A surface that mixes charged and hydrophobic groups poses a double problem: a binder must cover the nonpolar parts without stripping water from polar groups and leaving them unpartnered. One such site lies on a Vibrio protein containing an ABC-type transport auxiliary lipoprotein component domain, where a helix bearing arginine, leucine and glutamate adjoins a short strand and a loop in which phenylalanine sits next to aspartate.

The target sequence was: MFSKKTLVTLACCVSVWGCSSAVPTANEYLMMGPSVKSFSTTYNATTVIPKVEIPLYLVGTGMVLVSDSGEVTRARQHLWAEPLDSQLQRITLARLEQRLPSANWLTPFDSQSNIQPHLLISVERFDASPSGHTLMEGHWLLRNVQGKLLECGRFKHREPLNKEGYSAMAQSLTTSWLNEVVDPIAQAVSSTPSHGALQDADCQ

The binder, a nanobody, began as: QLQLVESGGGLVQAGGSMRLSCAASRNIGGFLMGWHRQAPGKQRELVAKILSDFPSYADSVKGRFTISRDNTKNTVYLQMNSLKVEDTAVYYCAAWDFSTQEVYWGQGTQVTVSS

Here is the predicted structure of the unmutated complex.
């Protein structure tokens, strides 16, 4: 007699163990700048490059959109590969070394950093709009260790996005930072001695 | 953790050359790598550093010293030419991590330049 209880219940076990799903990984974006030629200058000062100061809405890893009405959206699947403030510090230092190779650019932990001027960069905007542009705003101060203001400037740059997606946004923000923030800083610090009595209001 | 081990130091006559090596315990591609030195009774000072393929140098060593890196060997080098007695110091390798804001130091190697 062929009716055996041995054939029946095998099929159920396979489908239960196949339901363990992988969560999709996020895309991560690293800021990388191109090689560039140096400026023609003999500027040779020593300056410390601390972390770039960023506002609270930019804290975290998600890339940020801000609508024209001010609505903030943080991407969940598109992240900066490293903290934004640290990435901006890294690419700023790398660009300044290329543009002003006779100068010495330090981190806060390099030997003798505590006696050197600091380049303090403060970001106010660093985002894209759903309407198809990036916006970059802020200011910078060069101060010696006594707190004297040696040089300063502001930046505000709006760039149309010709391609959609977070990869295009990341590239546009990186390029704008290097070309419209870092290069102007390099030009400003290397071409004009500080005025004798700069005030913080002079840089606003 | 990152461990750094310097080698290649020793005694050399003024005008001579020496090459220092810094072996890292793992990949150094994401670090700012550098050489510092400390002469007796003096504060430690930056000598040279390299970020990616872009080196920079202290004024006192420009044109005489060359920093380079070999990421396949996780090693940073300092080629020192036209050595002077004032180059006598303990030379330290350093690595800076931008993401964590941490620095790692080697234990140092002695370089002595005799007149």
């Amino acid at each position: 007699m062929f009716s055996k209880k041995t054939l029946v219940t095998l099929a159920c076990c396979v489908s239960v163990w196949g339901c363990s799903s992988a969560v999709p990984t996020a895309n991560e974006y690293l800021m990388m700048g191109p090689s560039v030629k140096s400026f023609s200058t003999t500027y040779n000062a020593t300056t410390v490059i601390p972390k770039v100061e960023i506002p609270l809405y930019l804290v975290g890893t998600g890339m940020v959109l801000v609508s024209d009405s001010g609505e903030v959206t943080r991407a969940r699947q598109h992240l900066w590969a490293e903290p934004l403030d640290s990435q901006l510090q890294r690419i700023t230092l790398a660009r300044l070394e290329q543009r002003l190779p006779s100068a010495n650019w330090l981190t806060p932990f390099d030997s003798q950093s505590n006696i050197q001027p600091h380049l303090l960069i403060s970001v106010e905007r660093f985002d894209a709009s759903p309407s198809g542009h990036t916006l970059m705003e802020g200011h910078w101060l060069l101060r010696n260790v006594q707190g004297k203001l040696l040089e300063c400037g502001r930046f505000k740059h709006r760039e149309p996005l010709n391609k959609e997606g977070y990869s295009a946004m990341a590239q546009s923000l990186t390029t704008s930072w290097l070309n419209e923030v870092v290069d102007p800083i390099a030009q400003a610090v290397s071409s004009t001695p500080s005025h004798g009595a700069l005030q913080d209001a002079d840089c606003q | 953790q990152l461990q750094l081990v310097e080698s290649g130091g020793g005694l050399v006559q003024a005008g001579g050359s020496m090459r220092l090596s810094c072996a890292a315990s793992r990949n150094i591609g994401g670090f700012l790598m550098g050489w510092h030195r400390q002469a007796p009774g003096k504060q430690r000072e930056l000598v040279a550093k390299i970020l990616s393929d872009f080196p920079s140098y202290a004024d006192s060593v420009k044109g005489r010293f060359t920093i380079s890196r070999d990421n396949t060997k996780n090693t940073v080098y300092l080629q020192m030419n036209s050595l002077k007695v004032e180059d006598t110091a303990v030379y330290y390798c350093a690595a800076w991590d931008f993401s964590t804001q941490e620095v790692y130091w080697g234990q140092g190697t002695q370089v002595t330049v005799s007149s």

Residues are numbered sequentially along each chain, without an antibody numbering scheme. All structures and mutational effects described here came from computation, and none was measured experimentally. Each variant was made from, and compared with, the best design up to that point, called the working design.

The first mutation, p.Leu51Glu, replaced a CDR2 leucine that rested on Ala94 of the target helix. It brought a large predicted loss, and no reliable binding pose emerged. A carboxylate was probably costly to bury against this nonpolar spot. The starting sequence remained the working design.

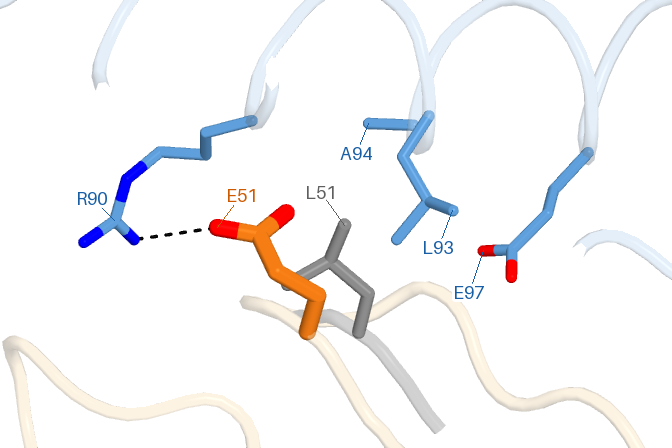
The p.Leu51Glu mutation, with the old side chain in gray, the new one in orange, and target Arg90, Leu93, Ala94 and Glu97 in blue. Here and below, any dashes link polar atoms that lie close in one sampled model; the text counts only contacts that most of the models share.

In p.Ser56Lys/p.Ser99Val, two serines were exchanged: Ser56 in CDR2 had grazed target Glu97, and Ser99 in CDR3 had brushed target Glu82, Pro83 and Ser86. The pair was predicted to improve binding and was carried forward. Lys56 formed a salt bridge with Glu97 and hydrogen bonds to the backbone of target Pro101 and Ala103. Val99 lay against Glu82 and Pro83, with a backbone hydrogen bond to target Lys51, while binder Leu51 and Phe98 gained contact with target Leu93. Both larger side chains apparently spanned gaps that serine could not, although their contributions could not be separated.

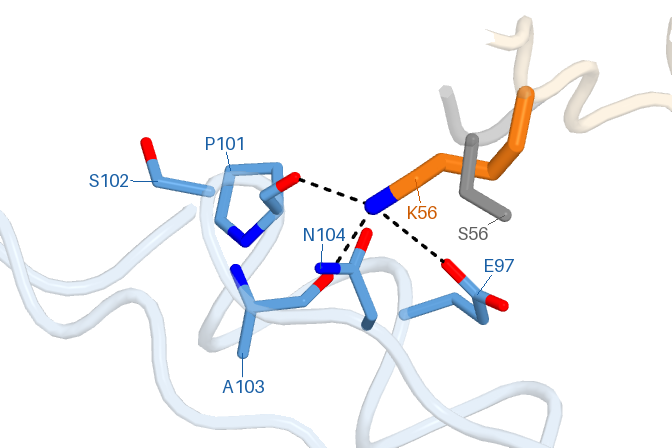
The p.Ser56Lys mutation with target Glu97 and the stretch from Pro101 to Asn104.

Gln101 in CDR3 leaned on target Lys51 and hydrogen-bonded to target Gln89. Its mutation, p.Gln101Thr, was predicted to be strongly deleterious and was dropped. The complex could not be modelled with confidence; threonine, though polar, may have been too short to reach the same partners.

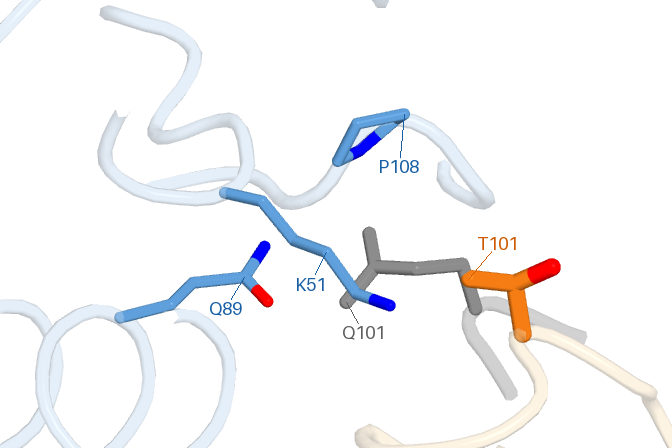
The p.Gln101Thr mutation with target Lys51, Gln89 and Pro108.

The variant p.Phe54Ile/p.Gln101Leu altered the same glutamine together with a CDR2 phenylalanine that touched target Gln98. A large loss was predicted, with no dependable pose, and neither mutation was kept. Leucine approximates glutamine in size but cannot make its side-chain hydrogen bond, which is a plausible cause, though the change at position 54 may have contributed.

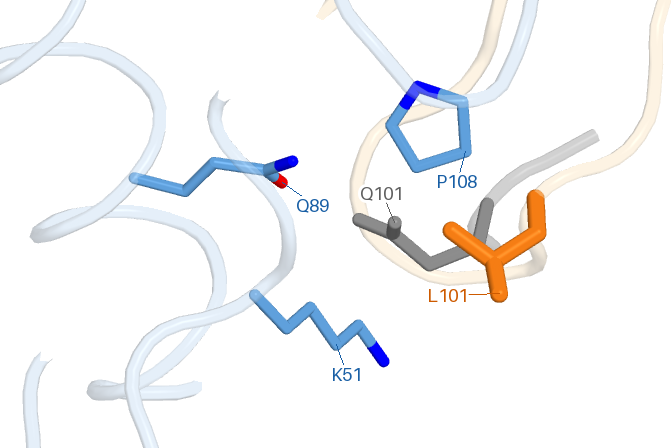
The p.Gln101Leu mutation with target Lys51, Gln89 and Pro108.

With p.Phe98Trp, a larger ring replaced the CDR3 phenylalanine lying across Gln89, Arg90 and Leu93 of the target helix. This was predicted to impair binding severely, so phenylalanine stayed. No convincing pose was found, perhaps because the space along the helix could not accommodate an indole.

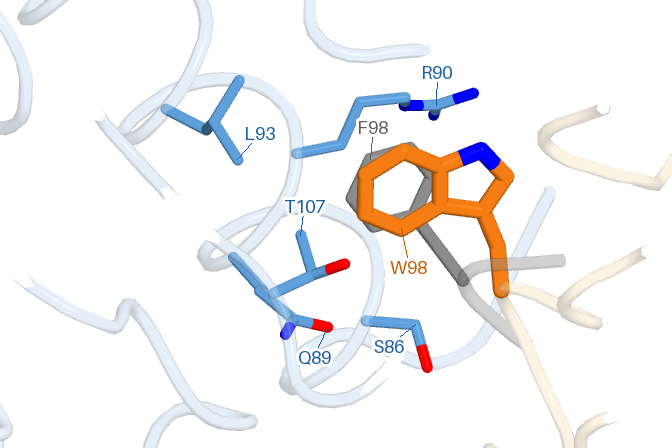
The p.Phe98Trp mutation with target Ser86, Gln89, Arg90 and Leu93.

Tryptophan was also placed, by p.Gln101Trp, at the binder position that met target Lys51 and Gln89. The result was a large predicted loss without a trustworthy pose, and the working design was unchanged. Added bulk seemed no substitute for the slender shape and terminal amide of glutamine.

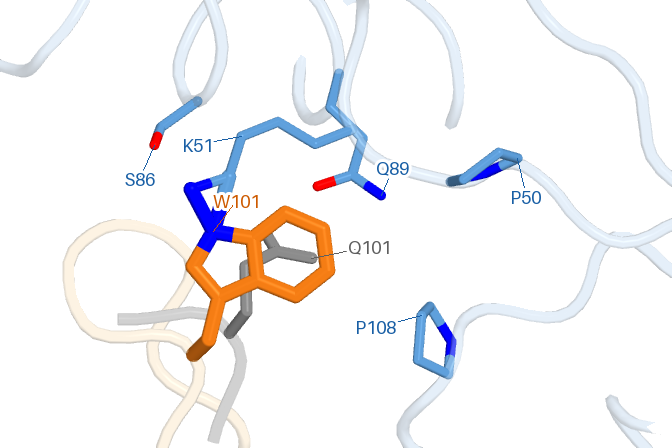
The p.Gln101Trp mutation with target Pro50, Lys51, Gln89 and Pro108.

In CDR1, p.Gly30Leu added a side chain where glycine had only skimmed target Arg90. It was predicted to be beneficial and entered the working design. The new leucine nestled against Arg90 and the target's own Leu30. An arginine has a hydrocarbon stem beneath its charged tip, so these target residues probably offered nonpolar surface that glycine had left uncovered.

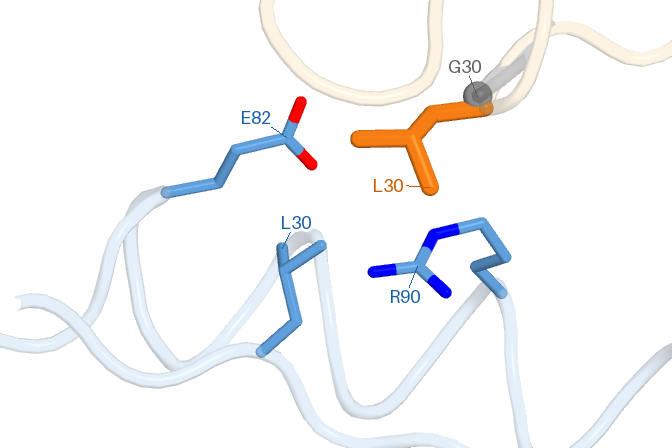
The binder's p.Gly30Leu mutation with target Leu30, Glu82 and Arg90.

The mutation p.Met33Val changed a CDR1 residue that had no persistent contact with the target. A predicted gain followed, and valine was retained. Val33 itself made only glancing contact with target Phe109, but binder Leu32 and framework Leu46 now pressed on that residue, and framework His36 hydrogen-bonded to its backbone. Binder Val103 lost its contact with it. The benefit was therefore probably indirect, the smaller side chain letting its neighbors settle differently around Phe109.

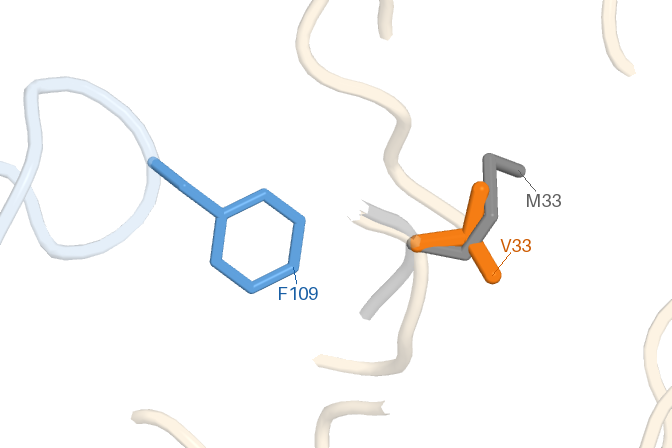
The p.Met33Val mutation with target Phe109.

Next, p.Phe54Val removed the CDR2 ring that lay on target Gln98. The variant was predicted to be neutral and was not adopted. Valine still reached Gln98, suggesting that this contact did not require an aromatic group.

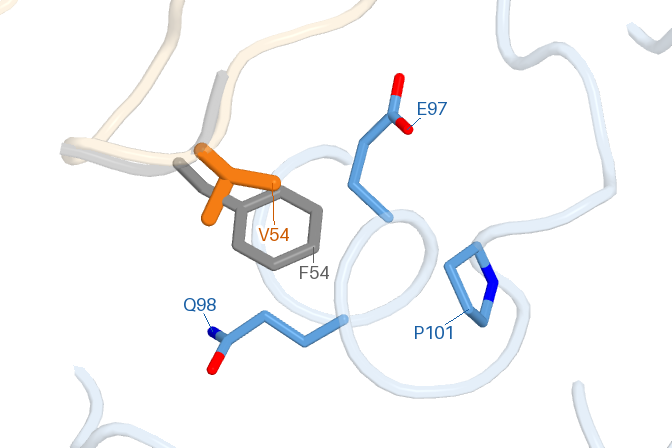
The p.Phe54Val mutation with target Glu97, Gln98 and Pro101.

Two CDR3 aromatics changed in p.Trp96Tyr/p.Phe98Gln. Trp96 had covered target Gln89, Thr107, Pro108 and Phe109, while Phe98 had lain on target Gln89, Arg90 and Leu93, with a backbone hydrogen bond to target Ser86. The combination was predicted to be highly deleterious and was discarded. No reliable pose remained, plausibly through loss of hydrophobic packing, but this variant alone could not show which mutation was responsible.

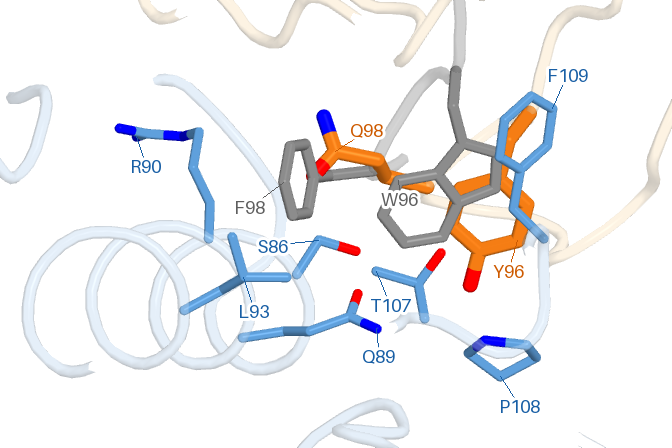
The p.Trp96Tyr/p.Phe98Gln mutations with target Gln89, Arg90, Leu93 and Thr107 to Phe109.

The single mutation p.Phe98Gln removed the ring from the target helix while leaving binder Trp96 in place. It too gave a large predicted loss and no credible pose, and was set aside. A flexible amide presumably could not replace a flat nonpolar face. Since this mutation was sufficient for such a loss, the effect of tyrosine at position 96 remained unknown.

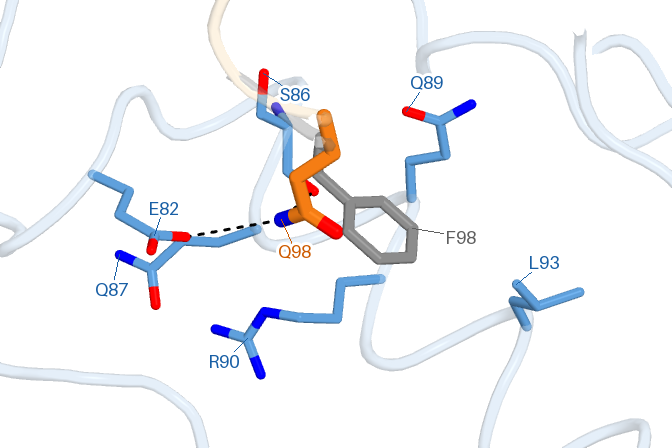
The p.Phe98Gln mutation with target Ser86, Gln89, Arg90 and Leu93.

In p.Phe98Glu, a negative charge took the place of the same ring, next to target Arg90. Binding was predicted to be greatly impaired, and Phe98 was again kept. The glutamate did form a salt bridge with Arg90, and it touched target Ser86 while preserving the backbone hydrogen bond there. However, it no longer contacted target Gln89 or Leu93, and it lay near the like charge of target Glu82. The ion pair apparently could not repay the lost packing and added repulsion.

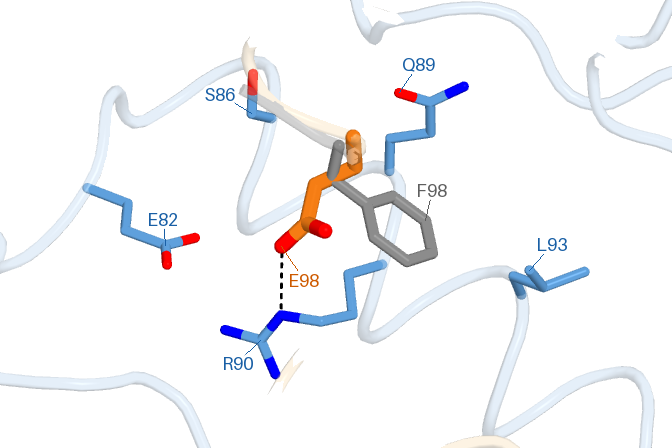
The p.Phe98Glu mutation with target Glu82, Ser86, Gln89, Arg90 and Leu93.

The variant p.Val33Tyr put an aromatic side chain where the CDR1 valine had lightly touched target Phe109. The predicted loss was large, and valine stayed. Tyr33 found no lasting target contact, and binder Leu32, His36 and Leu46 all lost their hold on Phe109. These were the contacts that had appeared when valine replaced methionine, which supported the inference that they depended on a compact residue at position 33.

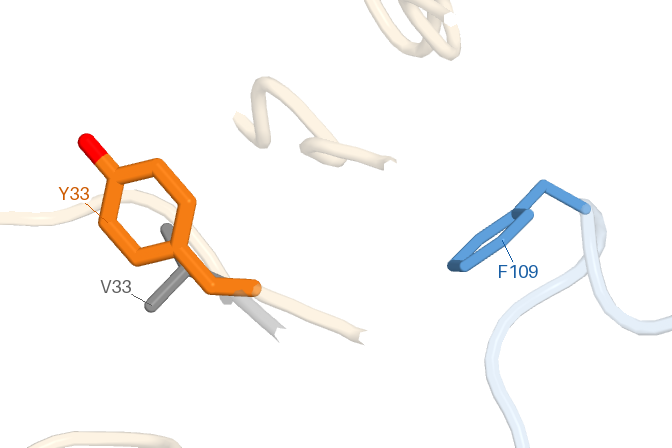
The p.Val33Tyr mutation with target Phe109.

By this stage binder Leu51 lay against target Arg90, Leu93 and Ala94, and p.Leu51Thr made it smaller and more polar. The mutation was predicted to be deleterious and was not kept. Threonine retained Leu93 and Ala94 and added a hydrogen bond to target Glu97, but gave up Arg90. Target Phe109 also exchanged binder Leu32, His36 and Leu46 for binder Val103 and Trp105. Leucine's nonpolar bulk may thus have helped to seat the wider interface, a role that the new hydrogen bond did not fill.

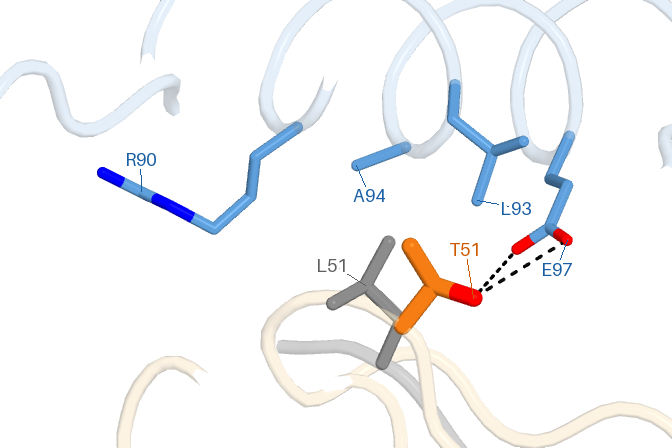
The p.Leu51Thr mutation with target Arg90, Leu93, Ala94 and Glu97.

In CDR3, p.Trp96Phe reduced the ring system that spanned target Gln89, Thr107, Pro108 and Phe109. It was predicted to improve binding and joined the working design. Phe96 kept the contacts from Thr107 to Phe109 and lost the one with Gln89. The contacts alone did not explain the gain, although the smaller ring may have fitted with less strain.

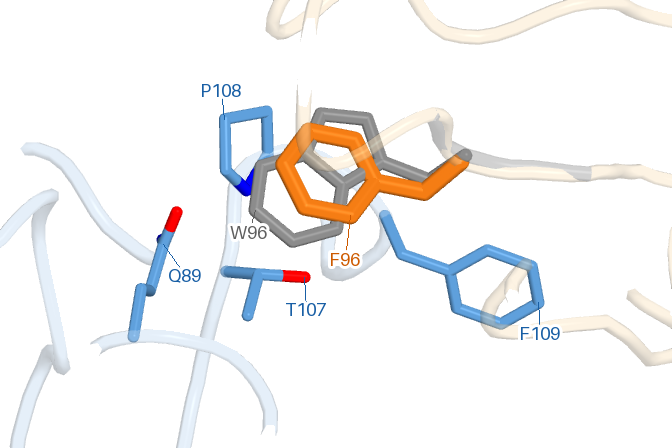
The p.Trp96Phe mutation with target Gln89, Thr107, Pro108 and Phe109.

The variant p.Leu32Tyr/p.Phe54Met changed the CDR1 leucine on target Phe109 and the CDR2 phenylalanine, then touching target Ser35 and Gln98. Predicted binding was essentially unchanged, and the working design stood. Tyr32 instead met target Leu93 and Glu97, hydrogen-bonding to the latter. Met54 also lay against Glu97, while binder Lys56 lost its salt bridge to that residue. The new interactions may simply have offset those surrendered.

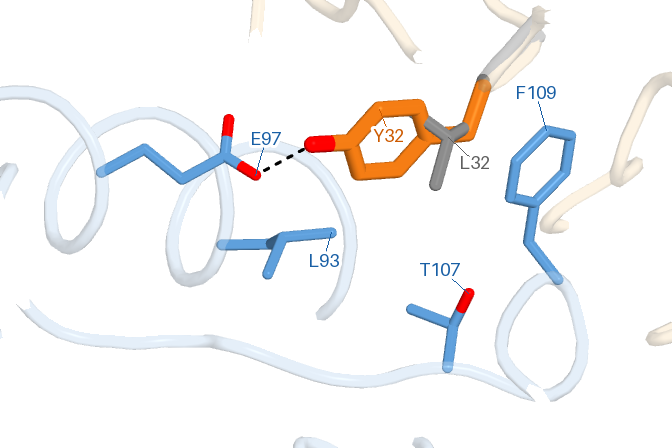
The p.Leu32Tyr mutation with target Leu93, Glu97, Thr107 and Phe109.

With p.Phe54Asn, a small amide replaced the ring beside target Ser35 and Gln98. The predicted effect was neutral, and the mutation was not carried forward. Asn54 only brushed target Glu97 and Gln98. Binder Lys56 traded its salt bridge and its bond to target Ala103 for packing against Glu97 and a hydrogen bond to that residue's backbone, and binder Leu30 parted from target Arg90. This region seemed able to rearrange at little cost.

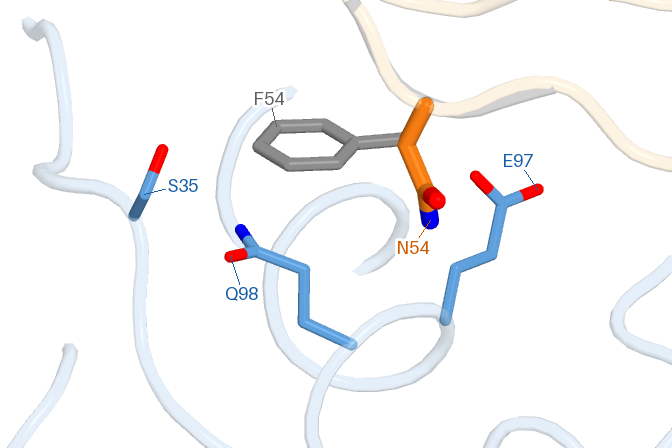
The p.Phe54Asn mutation with target Ser35, Glu97 and Gln98.

In p.Gly29Ala/p.Phe54Val, a methyl group was added to a CDR1 glycine without stable target contacts, and valine again replaced the ring on target Ser35 and Gln98. Neither a gain nor a loss was predicted, so the working design was retained. Ala29 found no steady partner and Val54 touched Gln98, consistent with the earlier tolerance of valine alone.

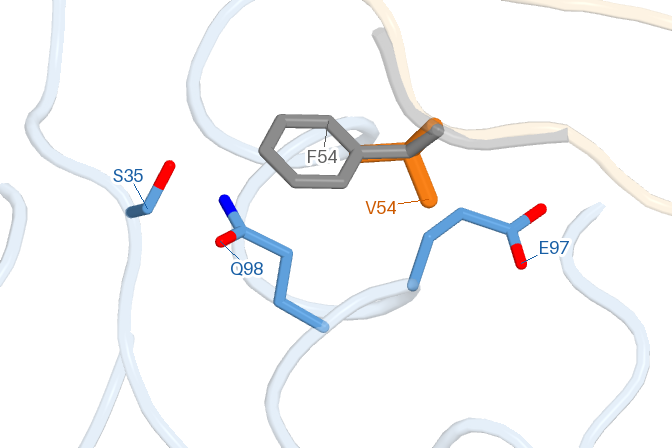
The p.Phe54Val mutation with target Ser35, Glu97 and Gln98.

The best design overall carried p.Gly30Leu/p.Met33Val/p.Ser56Lys/p.Trp96Phe/p.Ser99Val. It showed a large predicted gain over the starting nanobody, and its interface was modelled with confidence.

Its sequence was: QLQLVESGGGLVQAGGSMRLSCAASRNIGLFLVGWHRQAPGKQRELVAKILSDFPKYADSVKGRFTISRDNTKNTVYLQMNSLKVEDTAVYYCAAFDFVTQEVYWGQGTQVTVSS

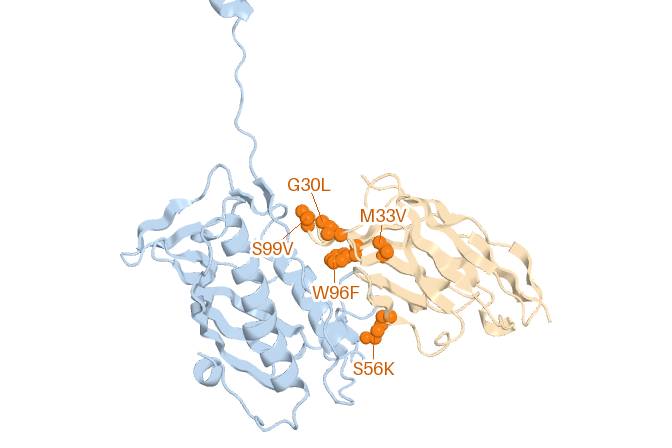
The final complex, with the target in pale blue, the binder in pale orange and the side chains that differ from the start as orange spheres.

Against this target, the predictions favored closely fitted hydrophobic side chains flanked by polar groups of suitable reach. On the target helix, they favored binder Leu51 and Phe98, with Leu30 extending the cover over target Arg90 and Gln101 supplying an amide to target Gln89. Around target Phe109, they favored phenylalanine over tryptophan at binder position 96 and a compact valine at 33, which appeared to let binder Leu32, His36 and Leu46 engage. Lys56, reaching target Glu97 and nearby backbone, and Val99, on target Glu82 and Pro83, were favored as a pair. Binder Lys49 formed a salt bridge with target Asp110, but its importance was never tested.

Binder position 54 tolerated aromatic, aliphatic and polar residues and appeared the freest to vary. The predictions disfavored charge or a small polar group at 51, a larger ring or a polar replacement at 98, bulk at 33, and every substitute tried for Gln101. At positions 51 and 98, they preferred keeping nonpolar packing intact to exchanging it for a new hydrogen bond or salt bridge.